# A minibinder against acyl carrier protein

The target was acyl carrier protein, which carries growing acyl chains during fatty acid and polyketide synthesis. The site centred on a largely nonpolar helical face bordered by loops. Every structure and binding outcome here was predicted by computer, and none was measured in an experiment.

Target sequence: MKPTHAQIVSGIVQLVREATADWDLDLEDLGPDSKLVADLCFSSVDFVHLVASVEMRYGRKLQFEKLLIRDGAYRTELTVGELAQFVDDEYDHESQGPRPA

Starting binder, 79 residues: MDEWREFLEAFMELVRRIRRIIRRGRNDKRTREEIRELMSDFISKYFPDREEAIEIIEEYEDGEDFIRALLWIKQHFIR

In silico complex, binder last:
């Protein structure tokens, strides 16, 4: 069953909290408008880890290069909401193997 | 699919180890060799016959270019 958009946002917020737990950041206002680089200080390696954790959470191989690469270059910024929207849009588009029990 | 989840867990651990190495603040040959060794060990386990993965790591051993190698590795695990 596909999660709702709100559930996807909440799940990504939780993954970001987990990724930044020991970064000494103020996460009081963490939400869809939060910018991964400017607000949360993500490096490129942190992006790679986050997208892998999103795939783990939803059990789906997502084509994140469609989100991260524009015109042959990596994006310099991404919000939590944009990532959530991508997951929402691509949830039923990607090919995947069967889920094991 | 158990292989997919196991792969992702191992991949995330690889990335966390590389992040720790980068955060030590030394961008020298020893640091880059350490990262390459970690990536090479990972490839030997999950892509034992994929020479192109090893070549990609060797081309991207300097600086930030290993991020492209990491994304390639994640993208090309099939099954």
């Amino acid at each position: 069953m596909k999660p709702t958009h709100a559930q996807i946002v909440s799940g990504i917020v939780q993954l970001v909290r987990e990724a930044t737990a020991d970064w000494d950041l103020d996460l009081e206002d963490l939400g869809p408008d939060s910018k991964l680089v400017a607000d949360l200080c993500f490096s490129s390696v942190d992006f790679v880890h986050l997208v892998a954790s999103v795939e783990m959470r939803y059990g789906r191989k997502l084509q994140f290069e469609k989100l991260l690469i524009r015109d042959g270059a990596y994006r310099t910024e991404l919000t939590v909401g944009e990532l959530a929207q991508f997951v929402d849009d691509e949830y039923d588009h990607e090919s995947q193997g069967p889920r094991p029990a | 699919m158990d292989e997919w989840r196991e792969f992702l867990e191992a991949f995330m651990e690889l990335v966390r180890r590389i992040r720790r190495i980068i955060r030590r603040g030394r961008n020298d040959k020893r640091t880059r060799e350490e990262i390459r060794e970690l990536m090479s060990d990972f490839i030997s386990k999950y892509f034992p016959d994929r020479e192109e993965a090893i070549e990609i790591i060797e081309e991207y051993e300097d600086g930030e270019d290993f991020i492209r190698a990491l994304l390639w590795i994640k993208q090309h695990f099939i099954r």

Binder helices 1 and 4 lay across the target's surface from Ser44 to Met56, with helix 4 also reaching target Lys61 and Tyr74. Each trial altered the template, meaning the best design so far. Residues below belong to the binder unless marked as the target's.

## The two contact helices

Trial 1 changed Arg19 to Val, Ile22 to Ala and Phe66 to Glu, and predicted engagement with the target faded. In helix 1, Val19 touched target Val45 but could not keep arginine's salt bridge to target Asp46. Ala22 and, in helix 4, Glu66 both lost contact with target Val45. Either kind of loss could have mattered.

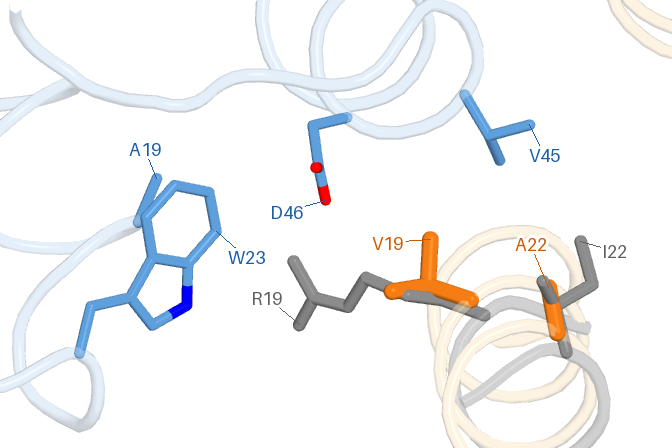
Arg19 to Val and Ile22 to Ala near target Val45 and Asp46, with old side chains gray, new ones orange and target residues blue. Each close-up shows one of several predicted models, with close polar atoms joined by dashes; a bond that most other predictions lack is treated as absent in the text.

In trial 2, with Leu8 to Ala, Glu9 to His, Ile22 to Val and Phe66 to Ile, the binder was predicted to bind less readily. Leu8 had rested against target Ala52, Glu55 and Met56, whereas alanine only grazed the methionine. His9 and Ile66 kept their predecessors' contacts, so the lost packing at position 8 was a plausible cause.

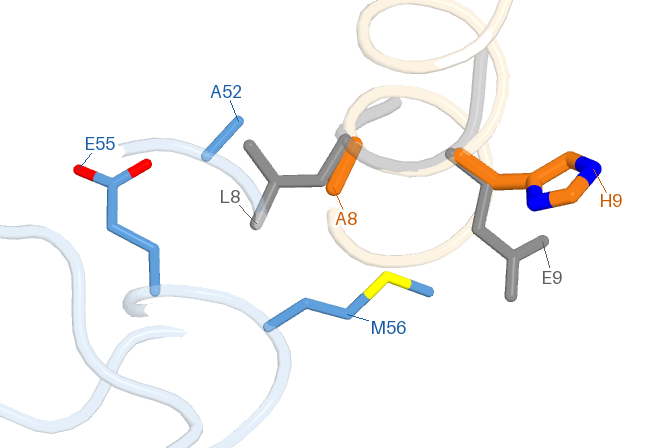
Leu8 to Ala and Glu9 to His beside target Ala52, Glu55 and Met56.

Trial 3 combined Phe66 to Ala, Leu71 to Trp, Lys74 to Met and Gln75 to Glu, a predicted regression from the template. Trp71 reached target Phe64 and Leu68 but left target Tyr74. Neutral Met74 gave up lysine's salt bridge to target Glu55, Glu75 lost a backbone hydrogen bond to target Lys61, and Ala66 lost target Val45. The larger ring apparently did not compensate.

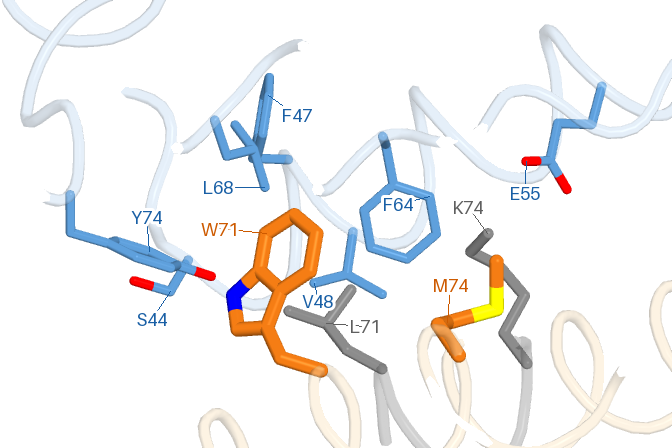
Leu71 to Trp and Lys74 to Met with target Val48, Glu55, Phe64, Leu68 and Tyr74.

## The ends of helix 1

For trial 4, Asp2 to Val and Arg23 to Phe, the computed outcome was a wash. Position 2 made no lasting contact either way, and Arg23 had only brushed target Trp23, so there was little to lose.

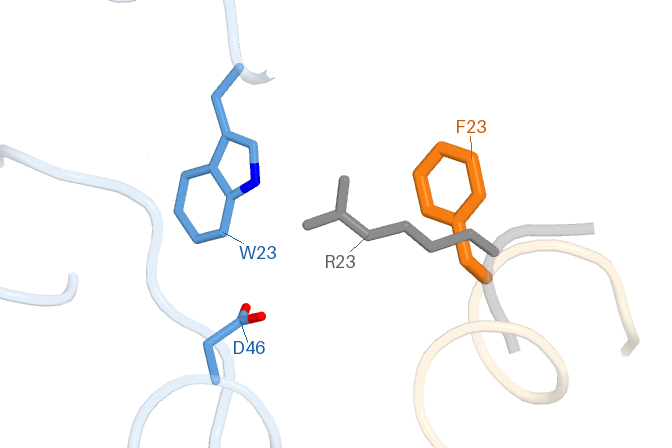
Arg23 to Phe near target Trp23 and Asp46.

Trial 5 changed Met1 to Pro, Asp2 to Ser and Glu64 to Gln, and predicted engagement remained steady. Met1 had lain against the target's tail at Gly97, Arg99 and Pro100. Proline let go, and Arg5 lost its hydrogen bond to the backbone of target Met56, suggesting that neither contact was essential.

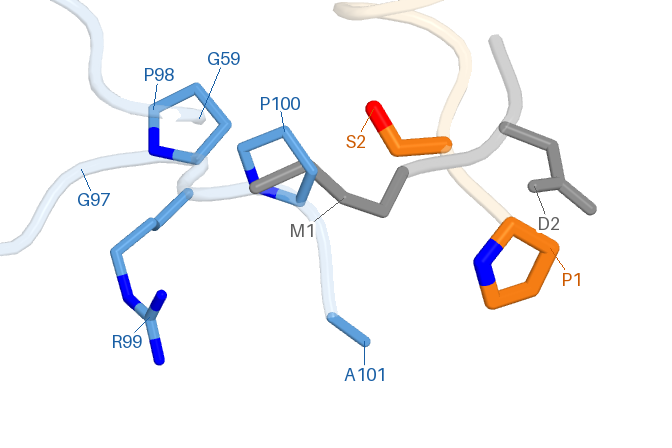
Met1 to Pro and Asp2 to Ser near the target's tail, Gly97 to Ala101.

## Around target Ser44 and Val48

In trial 6, with Ala10 to Ile, Ile22 to Glu, Gly63 to Gln and Ile67 to Met, the binder was predicted to bind more readily. Ile22 had only skimmed target Val45, while glutamate lay against it and hydrogen-bonded to target Ser43, despite the like charge of target Asp46 nearby. In helix 4, Met67 kept target Ser44 and traded target Val45 for target Tyr74. Arg19 added a hydrogen bond to the backbone of target Ala19, while Ile10 and Gln63 made no steady contact. No replacement could be credited alone, and all four entered the template.

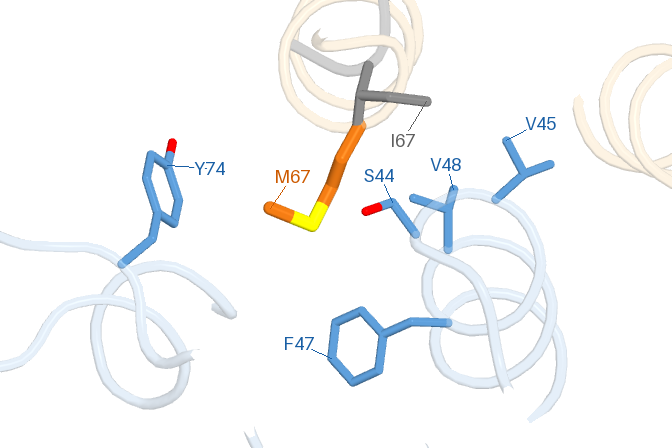
Ile67 to Met among target Ser44, Val45, Phe47, Val48 and Tyr74.

Trial 7 brought Leu8 to Met, Arg19 to Met and Leu71 to Asp, a modelled step back from the template. Met8 kept leucine's partners, but Met19 lost both the salt bridge and the backbone hydrogen bond. Asp71 hydrogen-bonded to target Tyr74, yet abandoned target Val48 and put negative charge near target Glu65, probably a poor exchange.

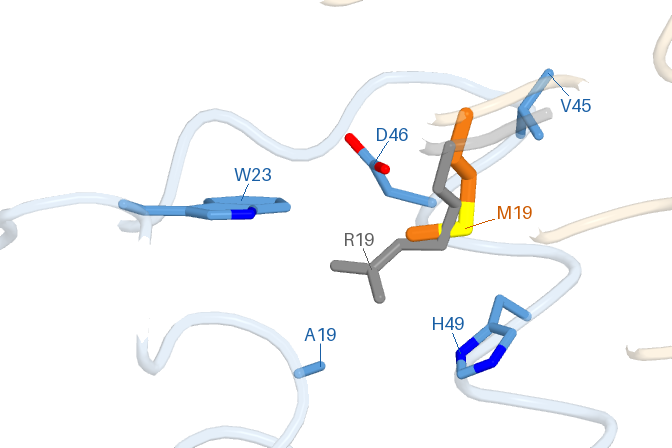
Arg19 to Met with target Ala19, Val45, Asp46 and His49.

For trial 8, Phe66 to Thr, Met67 to Leu and Leu71 to Met, the predicted result was a draw. Leu67 kept target Ser44 and Tyr74, Met71 traded target Val48 for target Leu68, and Thr66 gave up only a faint contact. Nonpolar packing seemed to have moved rather than grown.

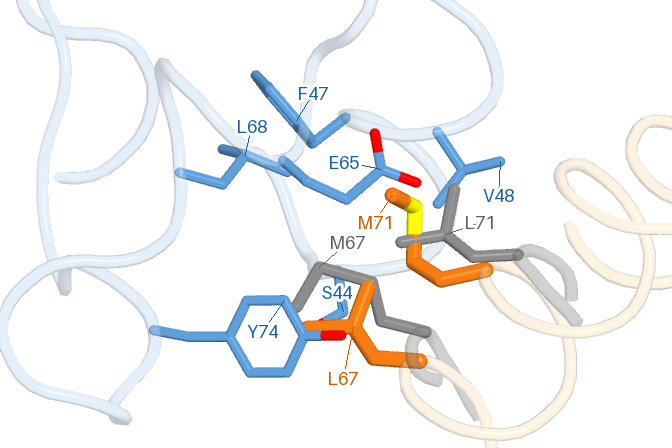
Met67 to Leu and Leu71 to Met near target Ser44, Val48, Leu68 and Tyr74.

Trial 9 changed Glu37 to Arg, Phe66 to Leu and Leu71 to Met, and predicted engagement intensified. This time the flexible Met71 kept target Val48 while also reaching target Glu65, Leu68 and Tyr74. Leu66 met target Ser44, and Gln63 formed hydrogen bonds with that serine. Arg37, in helix 2, made no steady contact. Met71 had also appeared in the neutral trial 8, so any benefit seemed to depend on its neighbours. This design became the template.

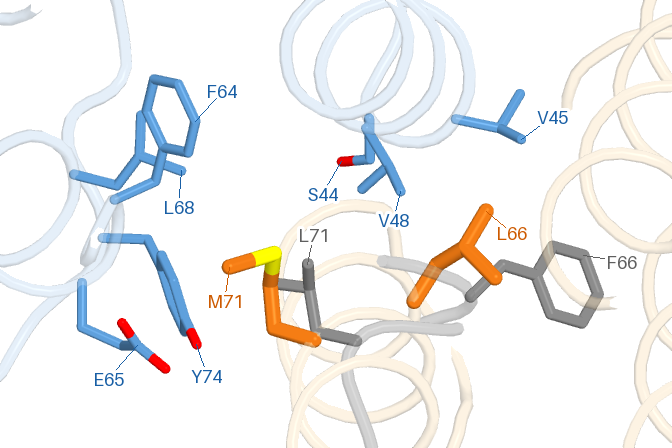
Leu71 to Met and Phe66 to Leu with target Ser44, Val48, Glu65, Leu68 and Tyr74.

## The nonpolar patch and its flanks

In trial 10, with Arg5 to Gln and Gln75 to Glu, the binder was expected to bind as before. Position 5 still only grazed target Gly59. Glu75 came near the like-charged target Glu65, a repulsion apparently tolerated at this edge.

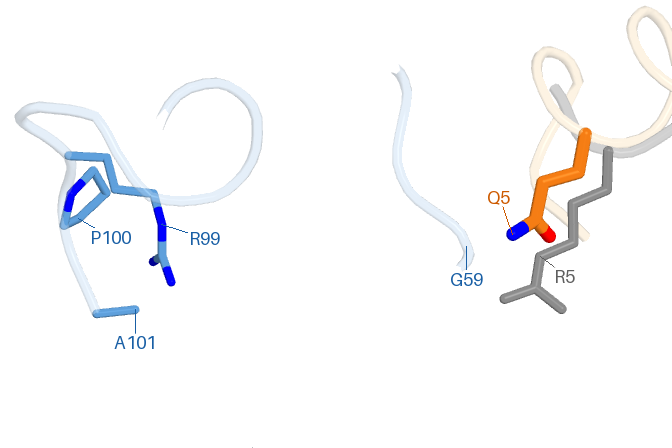
Arg5 to Gln near target Gly59 and Arg99.

Trial 11 combined Glu22 to Ala, Arg68 to Tyr and Leu70 to Ile, a predicted decline from the template. Tyr68 made fuller contact with target Tyr74, and Ile70 kept target Val45 and Val48. However, Ala22 could not hydrogen-bond to target Ser43, and Gln63 lost part of its bonding to target Ser44. The thinner polar network may have outweighed the added packing.

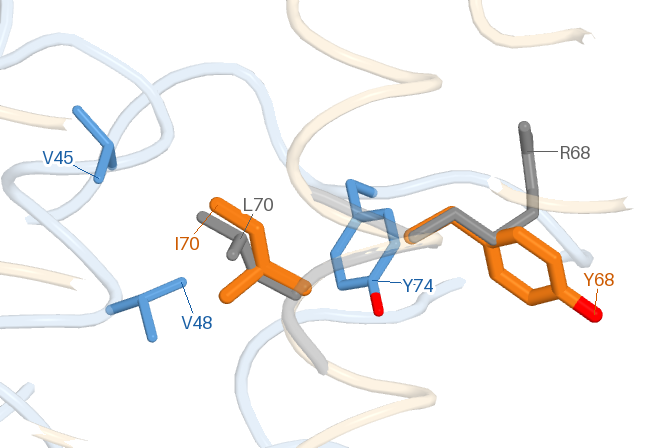
Leu70 to Ile and Arg68 to Tyr beside target Val45, Val48 and Tyr74.

For trial 12, Gln63 to Leu, Arg68 to Lys and Met71 to Phe, the computed outcome was a loss. Phe71 added target Val51 and Phe64 to methionine's partners, and Lys68 leaned on target Tyr74. But Leu63, lacking an amide side chain, bonded to target Ser44 only through its backbone, and Leu70 slipped off target Val45. Broader contact at position 71 did not ensure a better prediction.

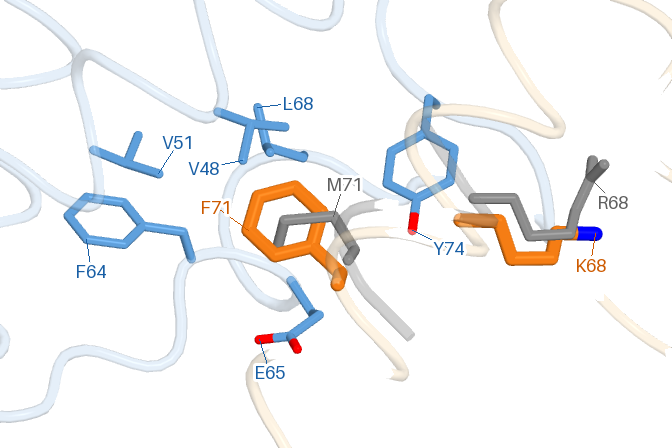
Met71 to Phe and Arg68 to Lys with target Val48, Val51, Phe64 and Tyr74.

Trial 13 changed Arg5 to Glu, Leu14 to Phe, Arg68 to Ala and Lys74 to Leu, and predicted engagement fell sharply. Leu74 still touched target Ala52 and Glu55 but could not form the salt bridge, echoing trial 3. The other replaced positions had little or no target contact before or after. The lost charge pair was the clearest suspect, though effects on the binder's own fold could not be excluded.

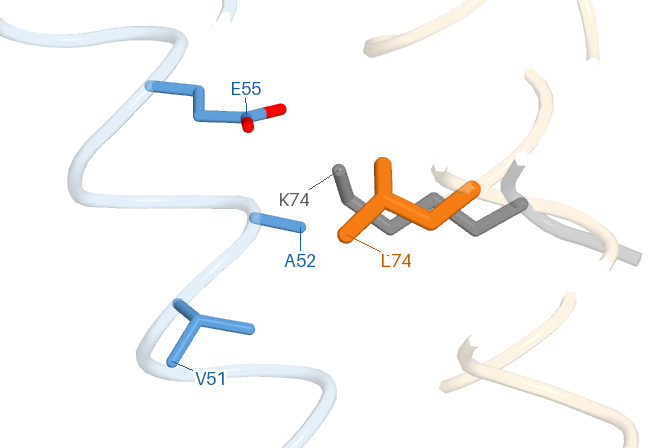
Lys74 to Leu beside target Val51, Ala52 and Glu55.

In trial 14, with Arg5 to Ile, Leu8 to His, Ile18 to Ala and Leu70 to Met, the binder was predicted to bind less readily. His8 kept leucine's partners and added a hydrogen bond to target Glu55, but set a polar ring against nonpolar target Ala52 and Met56. Met70 lost target Val45, Ala18 offered it a smaller side chain, and Met71 lost target Glu65 and Tyr74. Poorer nonpolar packing was a reasonable explanation.

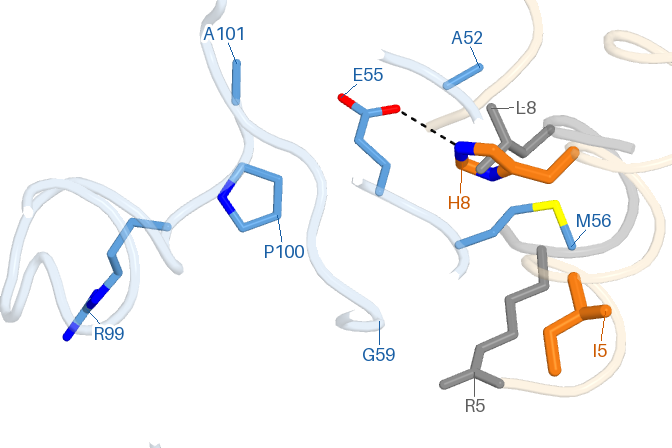
Leu8 to His and Arg5 to Ile near target Ala52, Glu55, Met56 and Gly59.

Trial 15 brought Arg19 to Lys, Leu66 to Ile and Met71 to Phe, a large predicted regression. Lys19 kept the salt bridge to target Asp46 but lost the bond to target Ala19's backbone, which arginine's longer, branched end had reached. Ile66 left target Ser44, and Phe71 shifted toward target Phe47, Val51 and Phe64, away from target Glu65 and Tyr74. As in trial 12, Leu70 lost target Val45, hinting that the rigid ring disturbed how helix 4 sat.

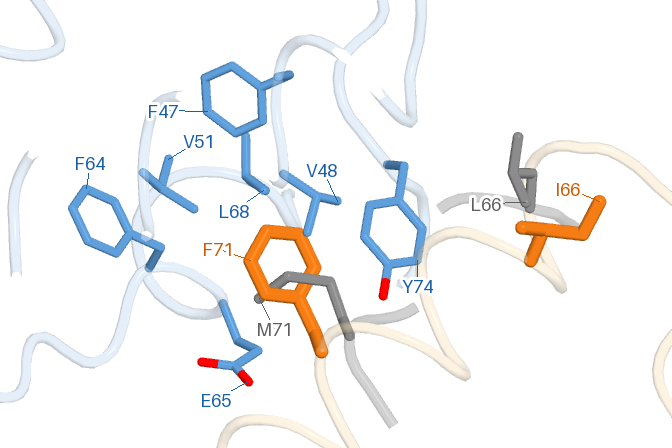
Met71 to Phe and Leu66 to Ile with target Phe47, Val48, Val51, Phe64 and Tyr74.

## Target Lys61 and the face of helix 1

For trial 16, Met1 to Ser and Ile78 to Leu, the predicted outcome was a gain. Position 1 remained without steady contact. Ile78 had only brushed target Lys61, whereas Leu78 made a backbone hydrogen bond to it, and Glu22 regained contact with target Val45. Leucine suits helices better than isoleucine and may have steadied the end of helix 4, although the same bond had appeared in poorer designs. Both replacements joined the template.

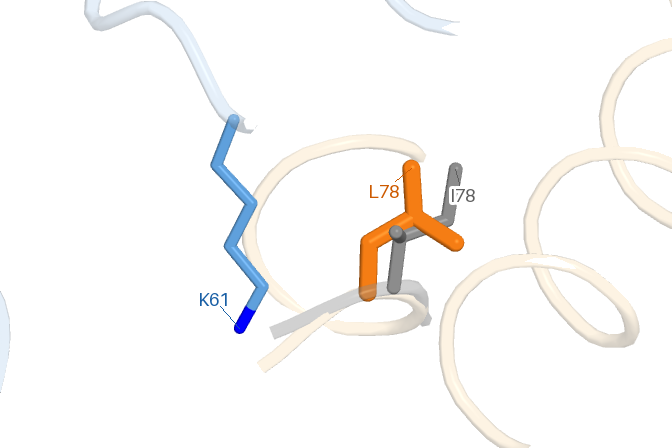
Ile78 to Leu beside target Lys61.

Trial 17 changed Met12 to Ile, Arg23 to Lys, Leu66 to Ile and Arg79 to Leu, and predicted engagement faded. The shorter Ile12 kept target Ala52 and Met56 but lost target His49. Leu79 lost the backbone bond to target Lys61, and Gln63 no longer hydrogen-bonded to target Ser44. A new salt bridge from Lys23 to target Asp46, and closer contact of Ile66 with target Val45, apparently did not make up the difference.

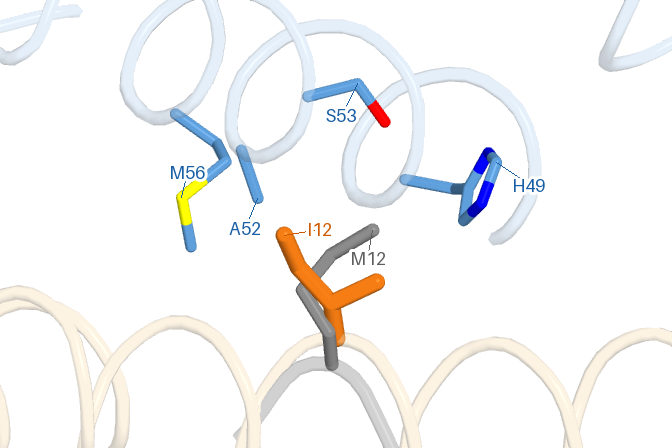
Met12 to Ile with target His49, Ala52, Ser53 and Met56.

## The interface as a whole

The best design came from trial 16 and carried the replacements of trials 6, 9 and 16. It was predicted to bind far better than the starting design, with a confidently modelled interface.

Final sequence: SDEWREFLEIFMELVRRIRRIERRGRNDKRTREEIRRLMSDFISKYFPDREEAIEIIEEYEDQEDLMRALMWIKQHFLR

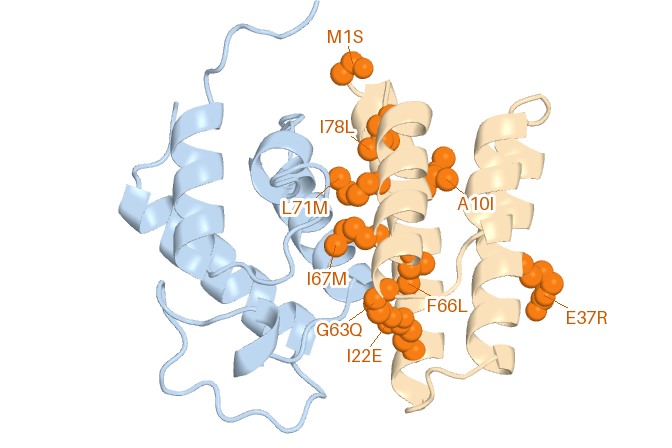
The final complex, with the target pale blue, the binder pale orange and side chains that differ from the start as orange spheres.

Because replacements always came in groups, preferences at single positions remained inferences. The predictions favored a nonpolar centre, with Leu8 and Met12 over target Ala52 and Met56, Ile18 and Leu70 against target Val45, and flexible Met67 and Met71 reaching target Tyr74, the latter also covering target Val48 and Leu68.

Around that centre they favored specific polar partners: Arg19 for target Asp46 and Ala19, Lys74 for target Glu55, Glu22 for target Ser43, and Gln63 for target Ser44. The backbone at Leu78 and Arg79 held target Lys61. The first two positions tolerated change. The choices to avoid, by these predictions, were neutral residues at 74, substitutes for arginine at 19, small or polar residues at 8, aromatic or acidic residues at 71, and loss of the hydrogen bonds to the target's two serines.